Designing an antibody against a SitI3 family protein

This site on a SitI3 family protein from Nostocales poses a problem of mixed chemistry. Methionines and phenylalanines lie among glutamates, asparagines and an arginine, so a binder must cover greasy surface while finding partners for the polar groups it shields from water. The structures and binding effects described here all come from computation, and none from measurement.

Target sequence: MALSYGLELETDLSPKQVLQILAQKLDLKWQQETLHGSGVMINSHIEDADDQLLFAEKFAYQPSVLVGFRVNPNQDFEQGMRTMIRSCMDLLTQIKGNAVLLFNYETLVFQRINHELIFNQEMCEPWIQAEMTNLNLPYKLQSLVSPFL

Starting antibody Fv: VH: DVQLQESGPSLVKPSQTLSLTCSVTGDSKNIVDWSWIRKFPGNRLEYMGYVDDFGWTFYNPSLKSRISITRDTSKNQYYLDLNSVTTEDTATYYCANTFFYYWGQGTLVTVSA VL: DIVLTQSPATLSVTPGNSVSLSCRASQSAGLLLHWYQQKSHESPRLLIKAVSYRLSGIPSRFSGSGSGTDFTLSINSVETEDFGMYFCQQGKGALMTFGGGTKLEIK

Antibody residues are marked HC (heavy chain) or LC (light chain) and numbered sequentially along each chain. Unmarked residues belong to the target. Each variant is made from, and compared with, the best design so far, called the parent.

Variant 1. Q: How does HC p.Tyr101Asn in CDR-H3 fare? A: It comes out far behind in the prediction and is dropped. HC Tyr101 hydrogen-bonds to Glu106, whereas the variant cannot be placed reliably on the target. Asparagine can also donate a hydrogen bond, but probably lacks the reach.

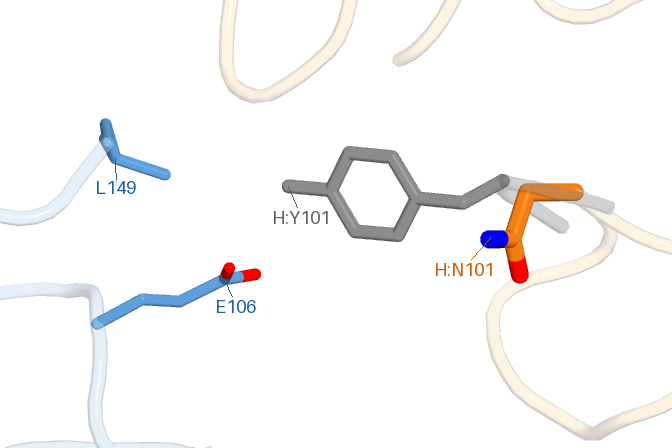
HC p.Tyr101Asn beside Glu106 and Leu149, with the old side chain gray, the new one orange and target residues blue. These views use one predicted model apiece and draw its polar contacts as dashes; a bond that most other predictions lack is treated as absent in the text.

Variant 2. Q: What follows from HC p.Phe99Gly in CDR-H3 together with LC p.Lys92Gln in CDR-L3? A: The pair is inferior by the score, so the parent stays. HC Phe99 lies against Met1, Phe103 and Asn104, and LC Lys92 forms a salt bridge with Glu125. The variant gives up a ring and a charge, and its binding position is uncertain. Either loss could be responsible.

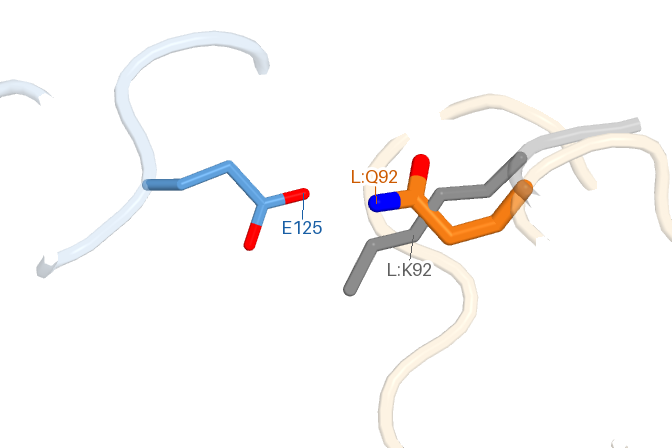
LC p.Lys92Gln near Glu125, with the variant overlaid on the parent's pose.

Variant 3. Q: What does LC p.Leu31Phe do in CDR-L1? A: It falls far behind in the prediction and is discarded. LC Leu31 rests against the helical residues Glu122 and Met123. No dependable arrangement emerges with phenylalanine, whose larger, rigid ring may not fit where a branched chain does.

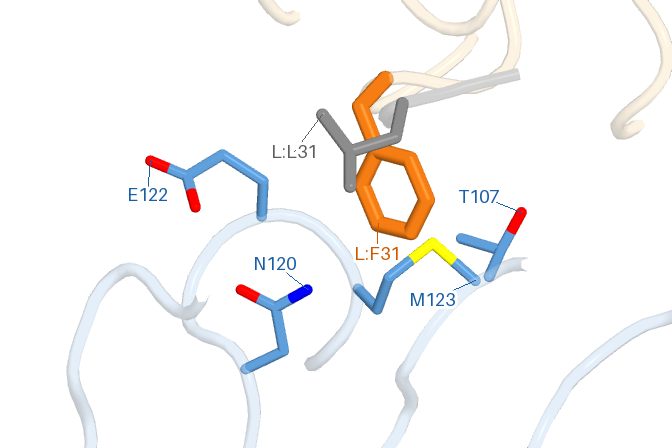
LC p.Leu31Phe overlaid on the parent's pose, near Thr107, Asn120, Glu122 and Met123.

Variant 4. Q: What is the effect of HC p.Lys29Ser in CDR-H1? A: The score is about level, and the parent is retained. Neither side chain keeps in contact with the target, which probably explains why losing the charge matters so little.

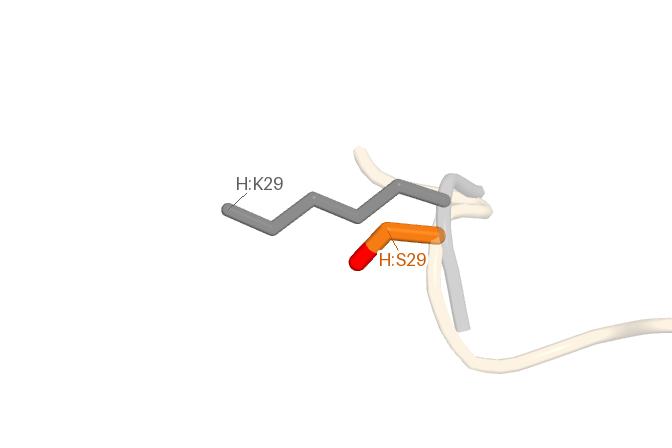
HC p.Lys29Ser, with no target residue close enough to be drawn.

Variant 5. Q: Where does HC p.Phe99Ser land? A: It comes out behind in the prediction and is not kept. The ring's contacts with Met1, Phe103 and Asn104 give way to an uncertain complex. Serine may be too short to occupy this space, as glycine may be in variant 2.

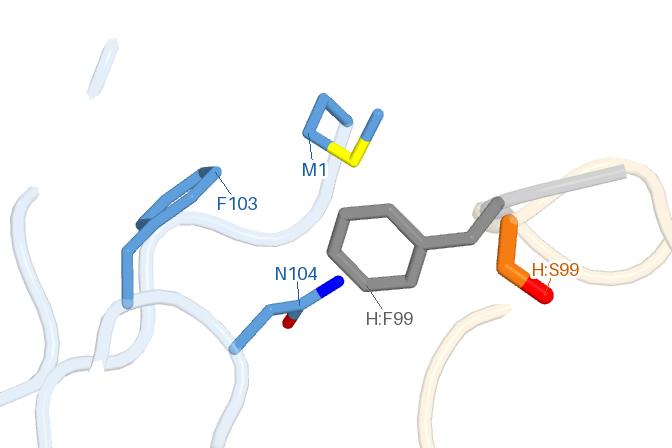
HC p.Phe99Ser beside Met1, Phe103 and Asn104.

Variant 6. Q: How do HC p.Trp56Gln in CDR-H2 and LC p.Lys49Leu in the framework fare together? A: They are far inferior by the score, and both are dropped. HC Trp56 spreads across Met41, Arg70, Val71 and Asn72, while LC Lys49 pairs with Glu106 and touches Leu149. Glutamine lacks the broad aromatic face and leucine lacks the charge. The variant has no trustworthy placement, and the two effects cannot be separated.

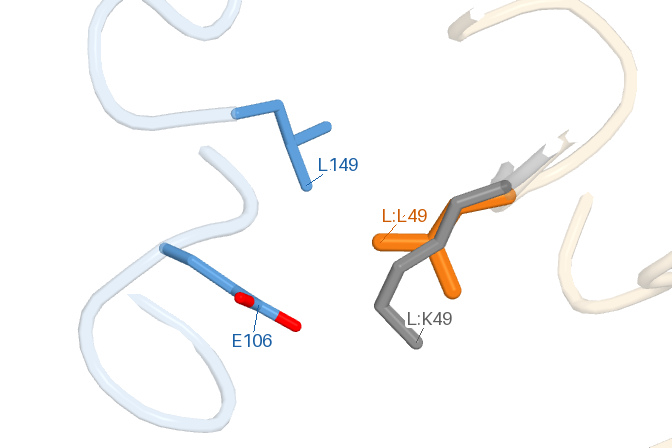
LC p.Lys49Leu near Glu106 and Leu149, overlaid on the parent's pose.

Variant 7. Q: What happens with HC p.Tyr101Leu plus LC p.Leu32Phe in CDR-L1? A: The prediction puts this variant far behind, leaving the parent in place. Leucine cannot supply the hydrogen bond from HC Tyr101 to Glu106, and a ring might crowd the spot where LC Leu32 meets Phe103 and Met123. The modelled complex is too uncertain to show which matters.

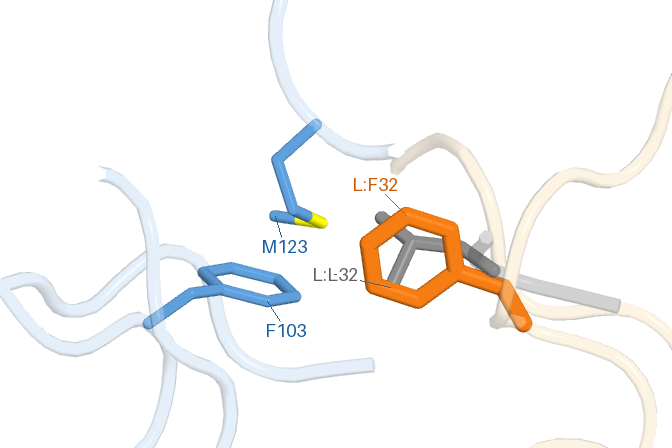
LC p.Leu32Phe beside Phe103 and Met123.

Variant 8. Q: What comes of LC p.Ala94Pro in CDR-L3? A: It comes out ahead in the prediction and becomes the parent. LC Ala94 touches Pro73 and shares a backbone hydrogen bond with Met1. Proline lacks that bond in this model, but keeps Pro73 and also reaches Phe77. Its ring plausibly adds nonpolar contact while steadying the loop.

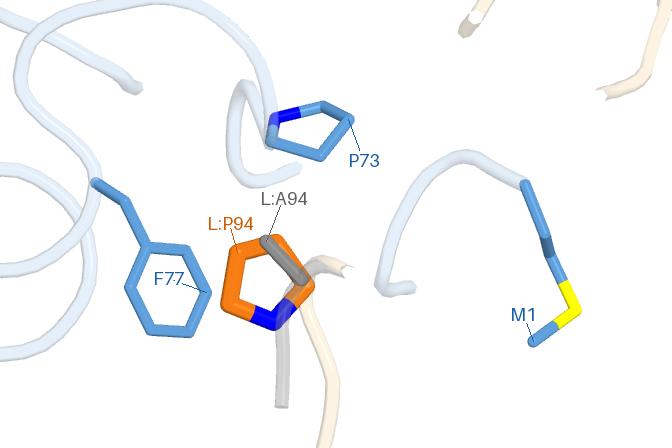
LC p.Ala94Pro among Met1, Pro73 and Phe77.

Variant 9. Q: How does HC p.Phe99Leu compare? A: It is superior by the score and is carried forward. Where phenylalanine meets Met1, Phe103 and Asn104, leucine rests only on Asn104. The contacts alone do not explain the gain, though a medium-sized side chain may fit more comfortably than either the ring or serine.

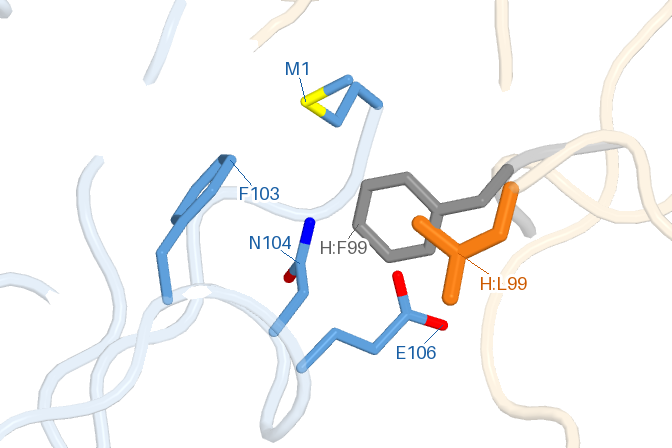
HC p.Phe99Leu near Met1, Phe103, Asn104 and Glu106.

Variant 10. Q: What does HC p.Leu99Asn do? A: It draws roughly even in the prediction, so leucine stays. Packing against Asn104 is exchanged for a hydrogen bond to the same residue. Since leucine and asparagine have similar shapes, size appears to count for more here than polarity.

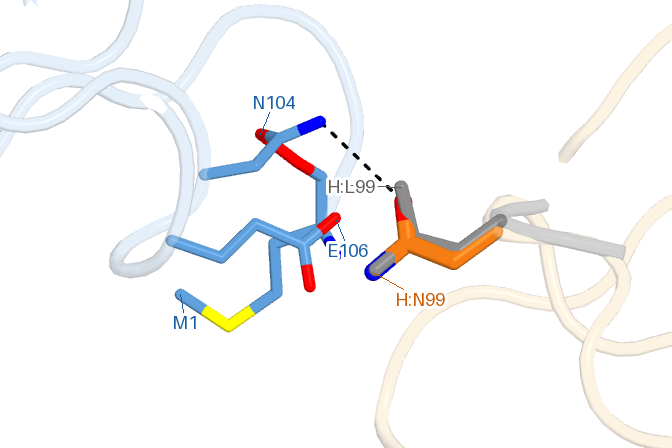
HC p.Leu99Asn near Met1, Asn104 and Glu106.

Variant 11. Q: How does HC p.Thr98Gly in CDR-H3 fare? A: The prediction places it ahead, making it the new parent. Threonine only grazes Ala2, and glycine only grazes Met1. Elsewhere, HC Leu99 gains contact with Met1, while HC Asp33 loses its salt bridge to Arg70. Glycine may let the loop settle differently, so the benefit is probably indirect.

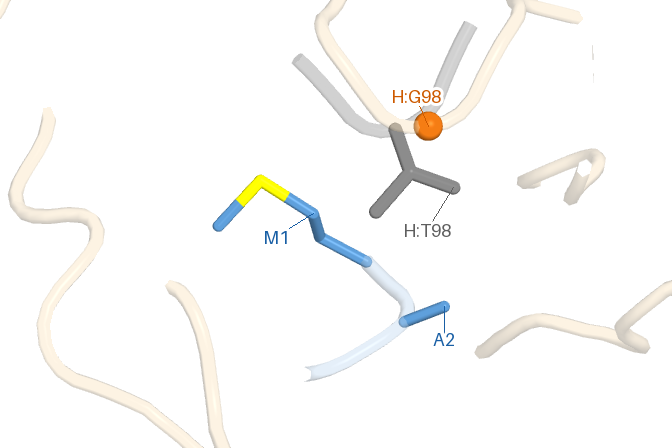
HC p.Thr98Gly beside Met1 and Ala2.

Variant 12. Q: What is the result of LC p.Leu32Asp? A: It is far inferior by the score and is set aside. LC Leu32 nestles against Phe103 and Met123, but aspartate merely brushes Phe103. LC Lys49, LC Ala50 and LC Tyr53 also leave Phe148, with the lysine shifting to Leu149 and the tyrosine to Ser146. A carboxylate is probably costly to place against this greasy patch.

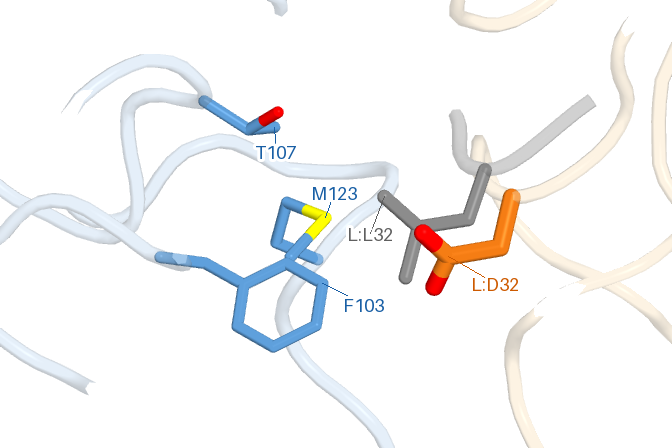
LC p.Leu32Asp near Phe103, Thr107 and Met123.

Variant 13. Q: Where does LC p.Tyr53His in CDR-L2 land? A: It is essentially tied by the score and is not adopted. Both rings lie against Phe148, suggesting that the smaller one serves about equally well.

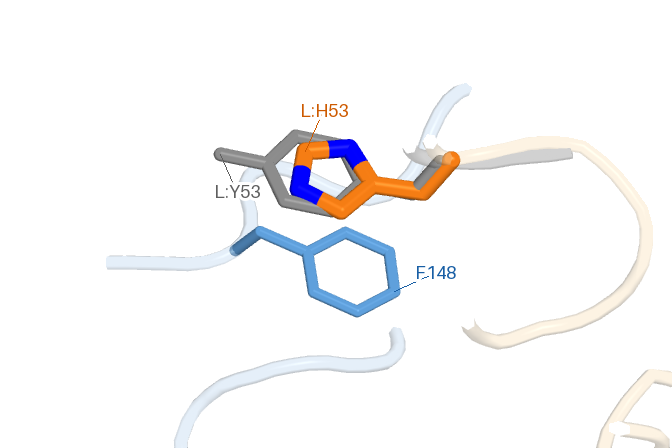
LC p.Tyr53His beside Phe148.

Variant 14. Q: What follows from HC p.Val32His in CDR-H1? A: The prediction hardly moves, and the parent stands. Valine makes glancing contact with Arg70, whereas histidine leans on Tyr105. The new contact brings no evident net gain, perhaps because burying a polar ring has its own cost.

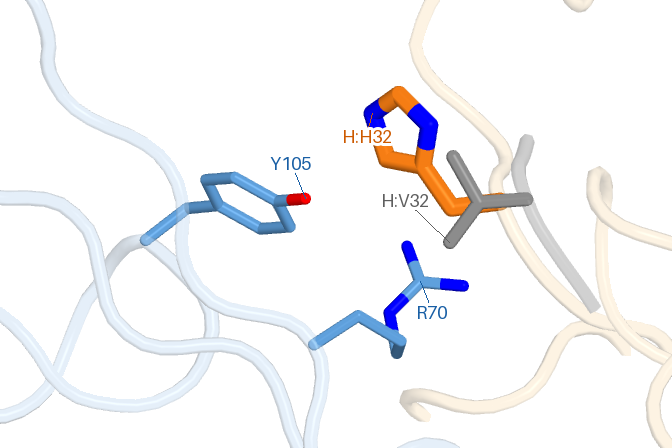
HC p.Val32His near Arg70 and Tyr105.

Variant 15. Q: How do HC p.Tyr50Asn in CDR-H2 and LC p.Tyr53Asn fare together? A: They come out ahead in the prediction, and both enter the parent. HC Tyr50 covers Met1 and Ala2, while HC Asn50 touches Met1 and hydrogen-bonds to its backbone. At LC position 53, contact moves from Phe148 to Leu149. LC Leu32 gains Thr107 and LC Lys49 gains Leu149, while HC Asp33 and HC Leu99 stop packing against Met1, and HC Tyr101 against Glu106. The new hydrogen bond is a plausible source of the gain, but neither mutation is tested alone.

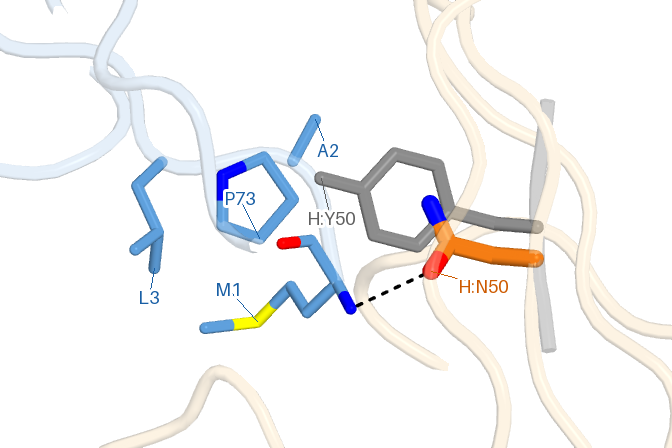
HC p.Tyr50Asn near Met1, Ala2, Leu3 and Pro73.

Variant 16. Q: What does HC p.Leu99Phe do in this parent? A: It is inferior by the score, so leucine remains. The ring again reaches Met1 and Phe103 as well as Asn104, which leucine already touches. As in variant 9, wider contact does not mean better predicted binding, possibly because the ring is a strained fit.

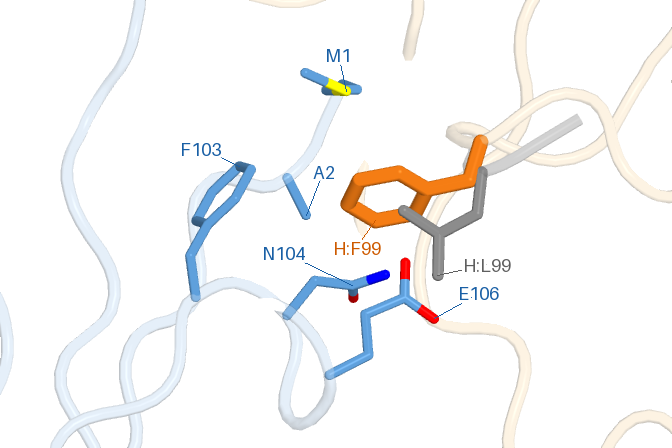
HC p.Leu99Phe among Met1, Ala2, Phe103, Asn104 and Glu106.

Variant 17. Q: What comes of HC p.Asp52Leu in CDR-H2? A: It ends up far behind in the prediction and is dropped. HC Asp52 forms a salt bridge with Arg70, whereas leucine rests on Ala2. HC Asp33 picks up packing against Met1 as HC Asn50 loses it. A small nonpolar contact apparently cannot replace this charge pair.

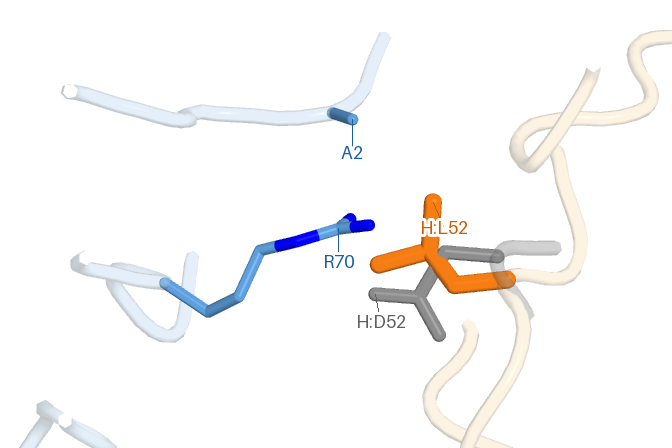
HC p.Asp52Leu near Ala2 and Arg70.

The best design overall is variant 15, which carries HC p.Tyr50Asn, HC p.Thr98Gly, HC p.Phe99Leu, LC p.Tyr53Asn and LC p.Ala94Pro. It comes out far ahead of the start in the prediction, with a confidently modelled interface.

Final antibody Fv: VH: DVQLQESGPSLVKPSQTLSLTCSVTGDSKNIVDWSWIRKFPGNRLEYMGNVDDFGWTFYNPSLKSRISITRDTSKNQYYLDLNSVTTEDTATYYCANGLFYYWGQGTLVTVSA VL: DIVLTQSPATLSVTPGNSVSLSCRASQSAGLLLHWYQQKSHESPRLLIKAVSNRLSGIPSRFSGSGSGTDFTLSINSVETEDFGMYFCQQGKGPLMTFGGGTKLEIK

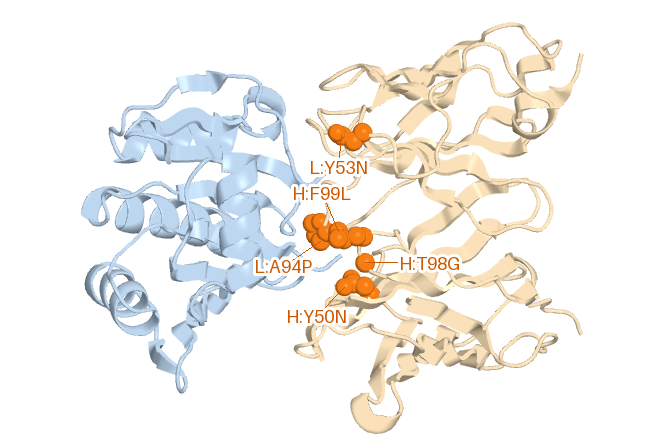
The final complex, with the target pale blue, the antibody pale orange and side chains that differ from the start shown as orange spheres.

What, then, does this target want from a binder? The predictions favor well-placed partners for its charges: an acid at HC Asp52 for Arg70, and a long hydrogen-bond donor at HC Tyr101 for Glu106. LC Lys49 and LC Lys92 also pair with Glu106 and Glu125, although neither is tested alone.

On the nonpolar surface, the predictions favor leucines at LC positions 31 and 32 against Met123 and its surroundings, and LC Pro94 against Pro73 and Phe77. HC Phe54, HC Trp56 and HC Phe58 provide aromatic cover from Met41 to Pro73 in the model, though their individual worth is unknown. Near the target's N-terminus, the favored combination is HC Gly98, a medium-sized leucine or asparagine at HC position 99 facing Asn104, and HC Asn50 bonded to the Met1 backbone, the last supported only alongside LC Asn53.

The predictions disfavor a bulky ring at LC position 31, an acid at LC position 32, a very small or very large side chain at HC position 99, and giving up HC Asp52 or HC Tyr101. Throughout, matching size and chemistry appears to matter more than touching additional residues.